# Interface review of a minibinder against an HPt domain

The target is an HPt (histidine-containing phosphotransfer) domain-containing protein from Actinomycetes.

Target sequence: MTTAPVIDTDALGRLGEQLGDPEVLCGFIRRYEKMLDQRVERLHHALNTQDHEDWMDAVLSLKTSSAMAGAAALSQLAAELQDHLAKRPPDPVRWPVTDCLDSVMAKLRHLAKETARQLQLFLDRLSGGSQPA

Starting binder: MSALEFFREAFKELKELKKKGKYEEAKKRLEELRKEFYKSSFKDELTGNSDLFLDVLEEFVNERRN

This is the structural model for those sequences.
């Protein structure tokens, strides 16, 4: 069983080079962190209310923003969820709301907290970065 | 041109304006760049990330460090 790293620092490095300045990269990461809870909450709400269109949009948003921010493990989890949702909508028959939804959301929240923690460590190295030689 | 290349060039341009102390011109230019982005063929390349990048540019322009 193979899992993506929580943070893909090579992807973050490439994004920083494409943006041309680490300050812009740092700002993007801060914005991503700020929106992350909201994106997880949006997905939770869509799943809880069985809003098929919104949950597909919410899981896509989580996947793509996580991929861009180097949050590889979270992006992978979102991609797996996206595939599951595409094959069958959340339905009480297969996904009892209290059991399956709670378990999925606990996993997403846990990984989102770890992602935010590791992104903050990455930000600290960028912004406070140089230690005296 | 890709969306990230657009943001790279946008940042570069706004950075030059800030270096010259032209904060009001940078704000005005950001509004123009925002309109250009949403008219572009690449506005959907980043899926839901475009707003995050535009917010980053806005935060950058509003920082008062010369």
């Amino acid at each position: 069983m193979t899992t993506a790293p929580v943070i893909d620092t090579d992807a973050l490095g490439r994004l920083g080079e494409q943006l041309g300045d680490p300050e812009v990269l740092c700002g993007f990461i801060r914005r991503y962190e700020k929106m992350l809870d909201q994106r997880v909450e949006r997905l939770h709400h869509a799943l809880n209310t069985q809003d098929h269109e919104d949950w597909m949009d919410a899981v896509l948003s989580l996947k793509t923003s996580s991929a861009m921010a180097g949050a590889a493990a979270l992006s992978q989890l979102a991609a797996e969820l996206q595939d599951h949702l595409a094959k069958r909508p959340p339905d009480p028959v297969r996904w009892p709301v209290t059991d399956c939804l709670d378990s999925v959301m606990a996993k997403l929240r846990h990984l989102a907290k770890e992602t935010a923690r590791q992104l903050q460590l990455f930000l600290d190295r960028l912004s406070g970065g140089s230690q005296p030689a | 041109m890709s969306a990230l290349e657009f943001f790279r060039e946008a940042f570069k341009e706004l950075k030059e304006l800030k270096k010259k102390g032209k904060y009001e011109e940078a704000k005005k230019r950001l509004e123009e760049l925002r309109k250009e982005f949403y008219k572009s063929s690449f506005k959907d390349e980043l899926t839901g990330n475009s707003d995050l990048f535009l917010d980053v540019l806005e935060e950058f322009v509003n920082e008062r460090r010369n």

All structures and outcomes here are computed predictions, and none has been tested by experiment.

## The binder's loop and the ends of helix 3

The first mutant puts isoleucine in place of Leu46, a binder loop residue that rests against target Met68. The substitution is predicted to be damaging and is dropped. Ile46 only grazes Met68, and binder Thr47 loses its contact with target Thr64. Branching close to the backbone may leave isoleucine less able to reach the methionine.

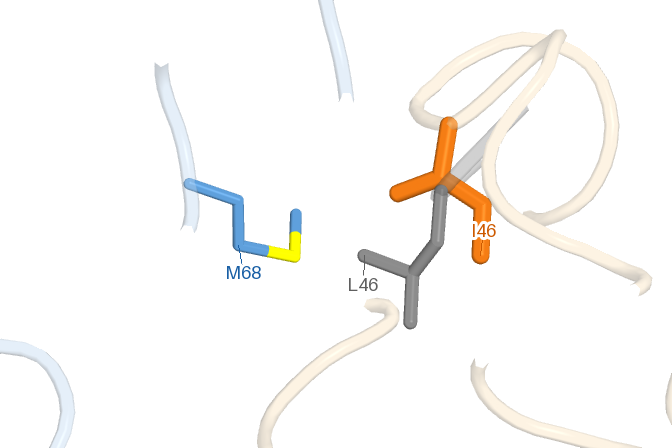
Isoleucine in place of Leu46 beside target Met68, with the old side chain gray, the new one orange and the target blue. The close-ups each come from a single predicted structure, whose polar contacts are dashed; the text follows the consensus of the predictions, so the two can differ.

Glycine in place of Asn49 removes a helix 3 side chain that hydrogen bonds to the backbone of target Thr64 and lies against target Ser65 and Met68. By the score, this mutant is inferior to the starting design. Gly49 hardly reaches Met68, while binder Thr47 and Val56 lose contact with target Thr64 and Gly27, respectively. In this setting, nothing appears to make up for the missing side chain.

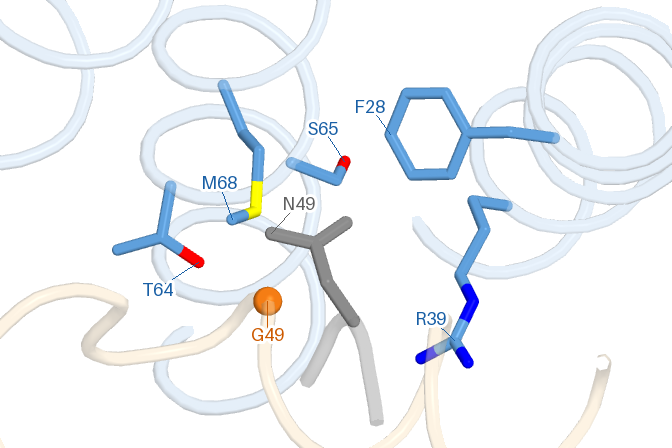
Glycine in place of Asn49, with target Thr64, Ser65 and Met68.

Just past helix 3, aspartate in place of Glu63 shortens an acidic side chain lying near the like-charged target Glu23. This is predicted to destabilize the complex. Asp63 is still close to Glu23, so any repulsion probably persists. Contacts elsewhere are both gained and lost, and they offer no clear explanation.

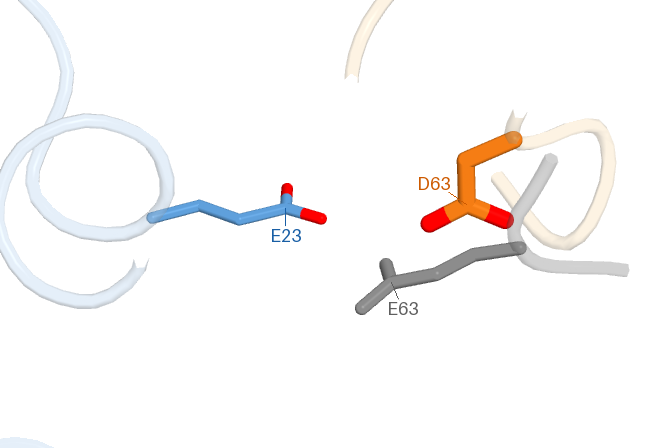
Aspartate in place of Glu63, near target Glu23.

## Helix 1 and the loop

Binder Phe11, in helix 1, sits against target Asp21 and Val24. Tyrosine in place of Phe11 is predicted to be harmful. The new hydroxyl hydrogen bonds to Asp21 and the ring stays on Val24, but binder Phe53 parts from target Leu19. That lost nonpolar contact may outweigh the new bond here.

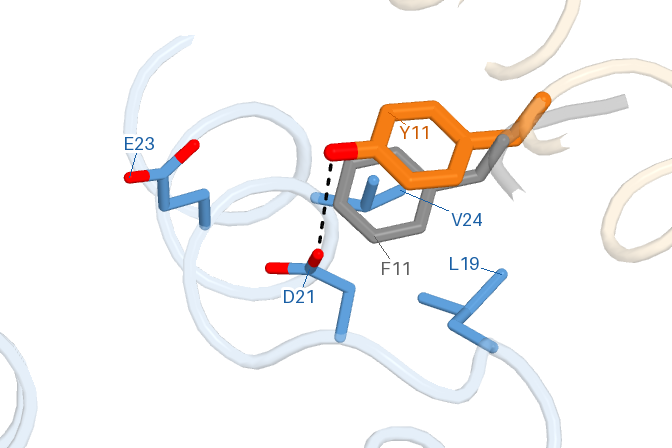
Tyrosine in place of Phe11, with target Leu19, Asp21 and Val24.

The next mutant has proline in place of Thr47, a loop residue touching target Leu60 and Thr64. It is inferior to the starting design by the score. Pro47 keeps the Leu60 contact, but packing against Thr64 gives way to a backbone hydrogen bond, possibly a poor exchange for this loop.

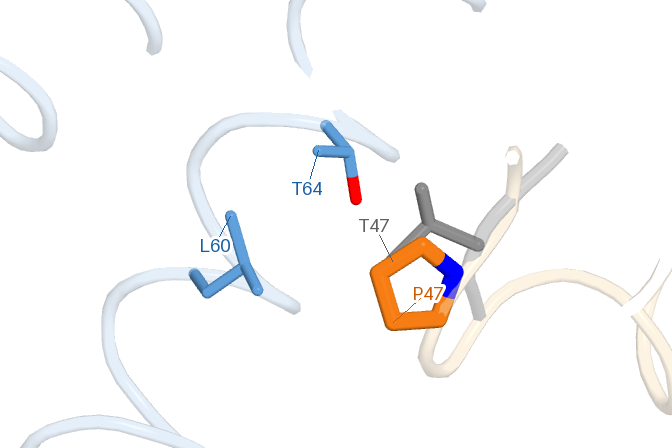
Proline in place of Thr47, beside target Leu60 and Thr64.

Tyrosine in place of Phe7 adds a hydroxyl to a helix 1 ring that only brushes target Leu19. The substitution is predicted to be severely damaging. The binder can no longer be placed reliably on the target, so there are no new contacts to interpret. One possibility is that the ring needs nonpolar surroundings within the binder itself.

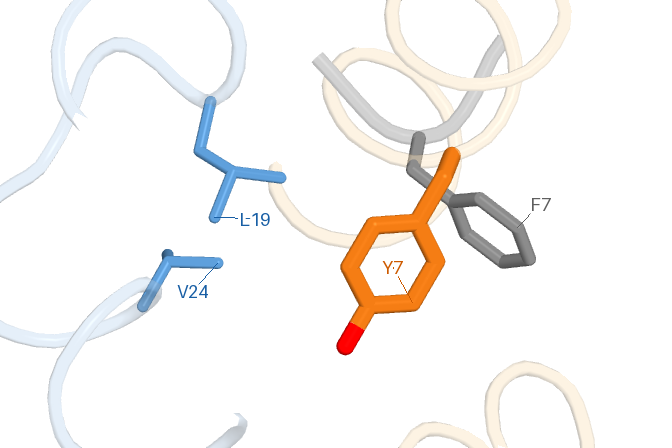
Tyrosine in place of Phe7, with target Leu19 and Val24.

Back in the loop, methionine in place of Gly48 adds a long side chain where the binder only skims target Arg39 and Thr64. It is predicted to destabilize the complex, and the starting sequence remains the best design so far. Met48 reaches target Ser61, but binder Arg8 loses its contact with target Gln18. The loop may depend on glycine's small size or backbone freedom.

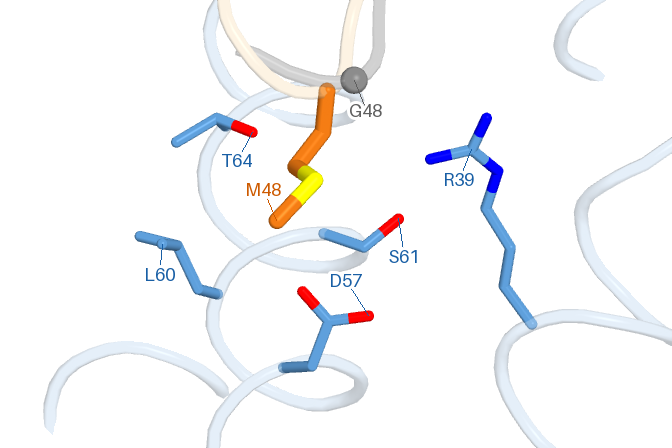
Methionine in place of Gly48, with target Arg39, Ser61 and Thr64.

## The nonpolar center and its polar borders

Binder Phe53, in helix 3, lies on a nonpolar patch formed by target Leu19, Phe28 and Met68. Leucine in place of Phe53 is predicted to be advantageous, and this mutant becomes the best design so far. Leu53 touches the same patch, while binder Asn49 gains contact with Phe28 and binder Thr47 leaves target Thr64. A smaller hydrophobic side chain may let the helix settle more comfortably.

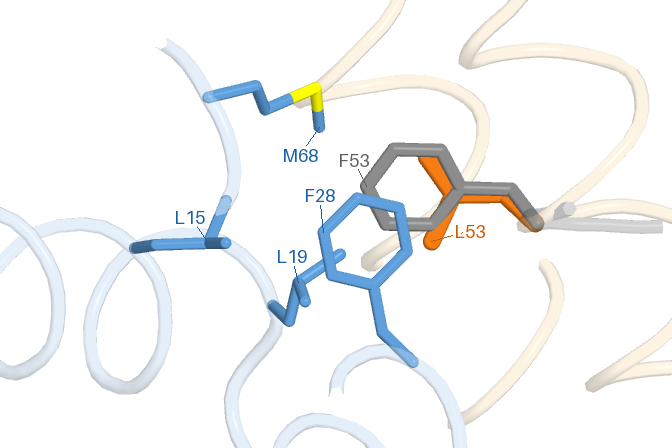
Leucine in place of Phe53, among target Leu15, Leu19, Phe28 and Met68.

With Leu53 carried forward, tryptophan in place of Lys15 replaces the helix 1 residue that forms a salt bridge with target Asp21. The result is far inferior by the score. Trp15 finds no lasting partner, the binder shifts, and its Arg8 and Leu53 lose contact with target Gln18 and Leu19, respectively. The charge pair probably helps position helix 1, although the added bulk could also matter.

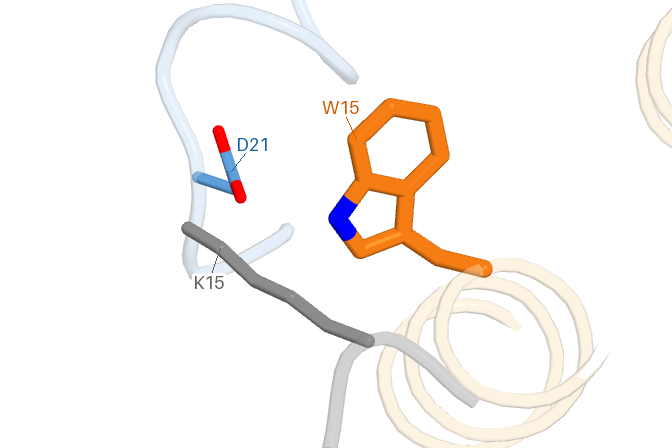
Tryptophan in place of Lys15, near target Asp21.

A double mutant puts phenylalanine in place of Arg8 and glutamine in place of Glu59. Binder Arg8 lies along target Gln18 and Leu19, and binder Glu59 forms a salt bridge with target Arg31. The pair is predicted to be very harmful, and neither substitution is kept. No dependable arrangement of the complex emerges. Neutral glutamine cannot form the salt bridge, and a rigid ring may fit poorly where arginine can bend, but the effects cannot be separated.

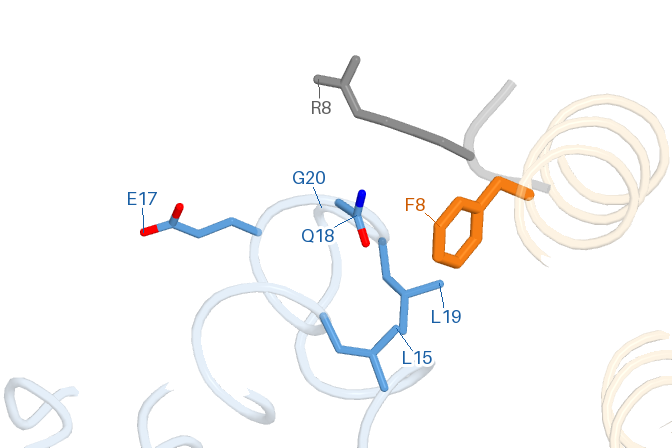
Phenylalanine in place of Arg8, with target Leu15, Gln18 and Leu19.

Another double mutant combines tyrosine in place of Phe11 with glycine in place of Asn49. In the best design so far, Phe11 touches target Val24, while Asn49 meets target Phe28, Ser65 and Met68 and hydrogen bonds to the backbone of target Thr64. Together the substitutions are predicted to stabilize the complex greatly, and both are carried forward.

Tyr11 hydrogen bonds to target Asp21 and rests against both it and Val24, whereas Gly49 makes only glancing contacts. Nearby, binder Thr47 gains contact with target Leu60, binder Leu52 reaches target Tyr32, and the backbone of binder Gly48 hydrogen bonds to target Arg39. Glycine may let this region reseat itself. Each substitution alone is predicted to be harmful in the starting design, so the gain seems to depend on their pairing, on Leu53, or on both.

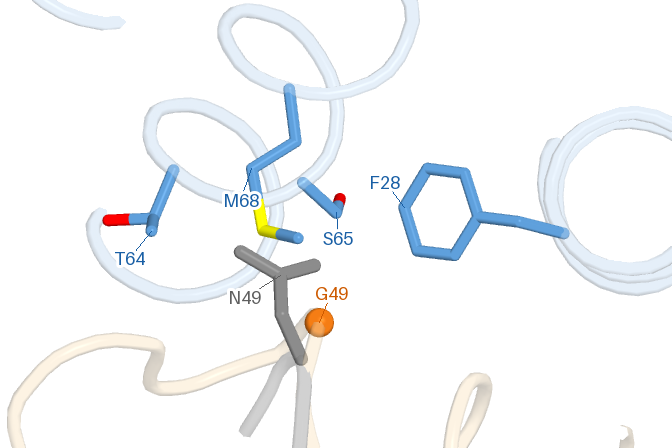
Glycine in place of Asn49, with target Phe28, Thr64, Ser65 and Met68.

## The face of helix 3 and the adjoining loop

Binder Leu52 now nestles among target Phe28, Arg31, Tyr32 and Met35. Isoleucine in place of Leu52 is predicted to be highly damaging. Ile52 touches the same residues, so the contacts do not explain the result. Its branching may suit the helix or the pocket less well.

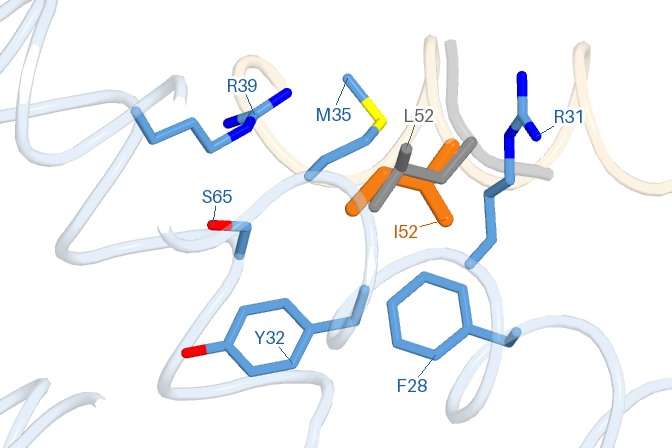
Isoleucine in place of Leu52, among target Phe28, Arg31, Tyr32 and Met35.

Phenylalanine in place of Leu46 enlarges the loop residue that leans on target Met68. By the score, the mutant is far inferior to the best design so far. Phe46 still meets Met68, but binder Thr47 comes away from target Leu60. Isoleucine here also costs Thr47 a contact, which suggests that leucine's shape helps seat the neighboring loop.

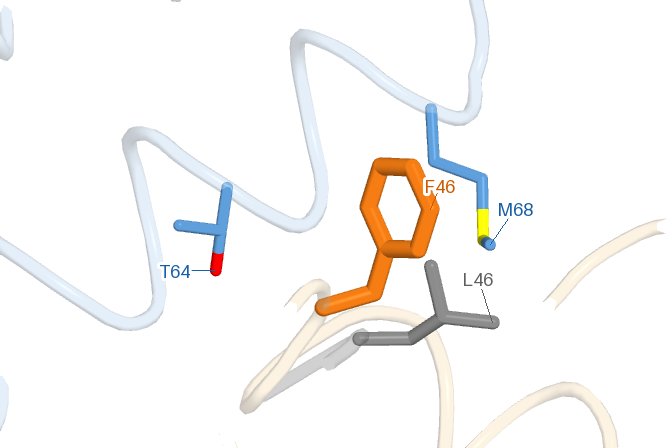
Phenylalanine in place of Leu46, beside target Thr64 and Met68.

Next come leucine in place of Glu45, a loop residue that grazes target Thr64, and histidine in place of Glu59, the salt bridge partner of target Arg31. This mutant is predicted to destabilize the complex markedly. Leu45 has no consistent contact, and His59 scarcely reaches Arg31. Binder Gly48 gains a backbone hydrogen bond to Thr64, while binder Thr47 loses target Leu60. The broken salt bridge is a plausible cause, though neither substitution is tested alone.

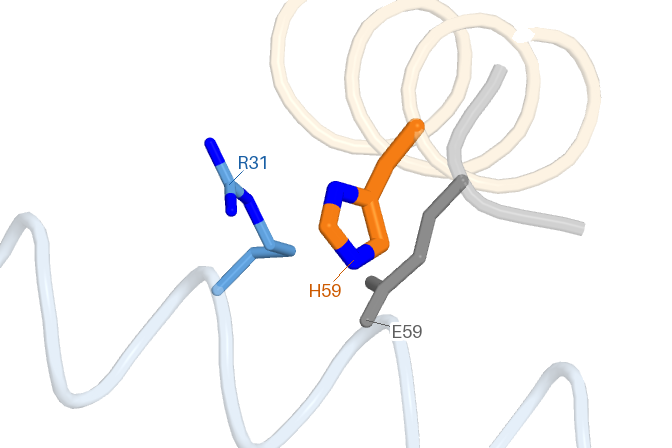
Histidine in place of Glu59, near target Arg31.

Binder Asp55, a helical turn from Glu59, also lies against target Arg31 and pairs with its charge. Tyrosine in place of Asp55 is predicted to be very harmful and is discarded. Tyr55 stays against the arginine without a salt bridge, suggesting that a bulky neutral ring is a poor replacement for a small acid here.

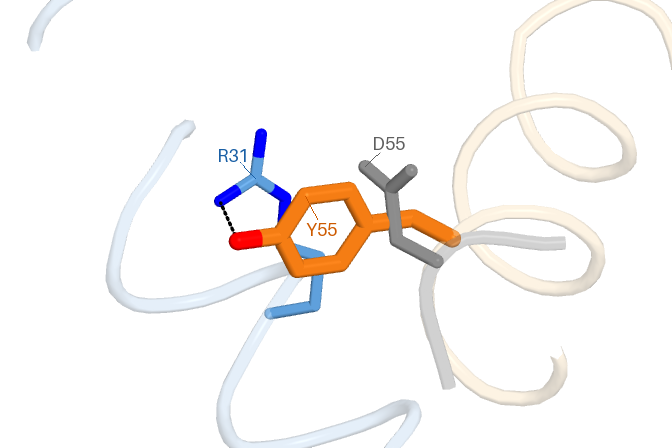
Tyrosine in place of Asp55, beside target Arg31.

Proline in place of Thr47 is now tried in the design carrying Tyr11, Gly49 and Leu53, where the threonine touches only target Leu60. The substitution is predicted to be helpful and is kept. Pro47 lies against both Leu60 and target Thr64. Proline thus adds the Thr64 packing that it removes in the starting design, which may explain the opposite outcomes.

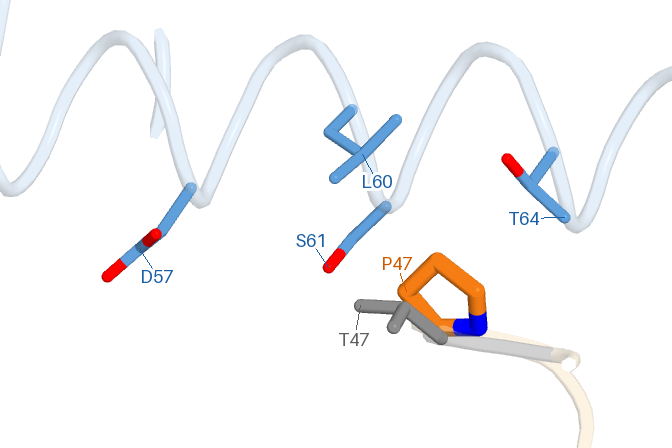
Proline in place of Thr47, with target Asp57, Leu60, Ser61 and Thr64.

## The whole interface

The best design overall has tyrosine in place of Phe11, proline in place of Thr47, glycine in place of Asn49 and leucine in place of Phe53. It is far superior to the start by the score, and its interface is predicted with confidence.

Final binder: MSALEFFREAYKELKELKKKGKYEEAKKRLEELRKEFYKSSFKDELPGGSDLLLDVLEEFVNERRN

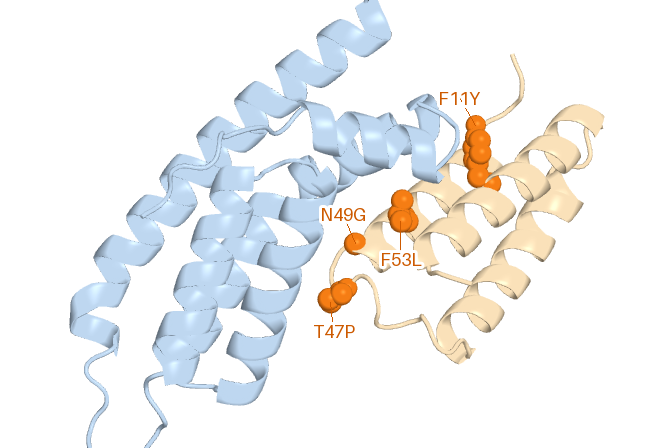
The final complex, with the target pale blue, the binder pale orange and the side chains that differ from the start as orange spheres.

At the center, the predictions favor medium-sized aliphatic side chains: binder Leu52, Leu53 and Val56 all meet target Phe28. Beside them, they favor acids facing the target's arginines. In the final model, binder Asp51 pairs with target Arg39 and binder Glu59 with target Arg31, which binder Asp55 also touches. On helix 1, binder Leu4 and Arg8 cover target Leu15, Gln18 and Leu19, while binder Lys15 and Tyr11 offer target Asp21 a positive charge and a hydrogen bond. Around the loop, the favored arrangement has binder Leu46 on target Met68, binder Pro47 on target Leu60 and Thr64, and glycines at binder positions 48 and 49.

The predictions argue against isoleucine at binder positions 46 and 52, bulkier residues at 46 and 48, tyrosine at 7, aspartate at 63, and replacing the charged partners of target Asp21 and Arg31 with neutral residues. They favor keeping binder Tyr11, Pro47 and Gly49 together with Leu53, since each of those three is predicted to be harmful alone in the starting design.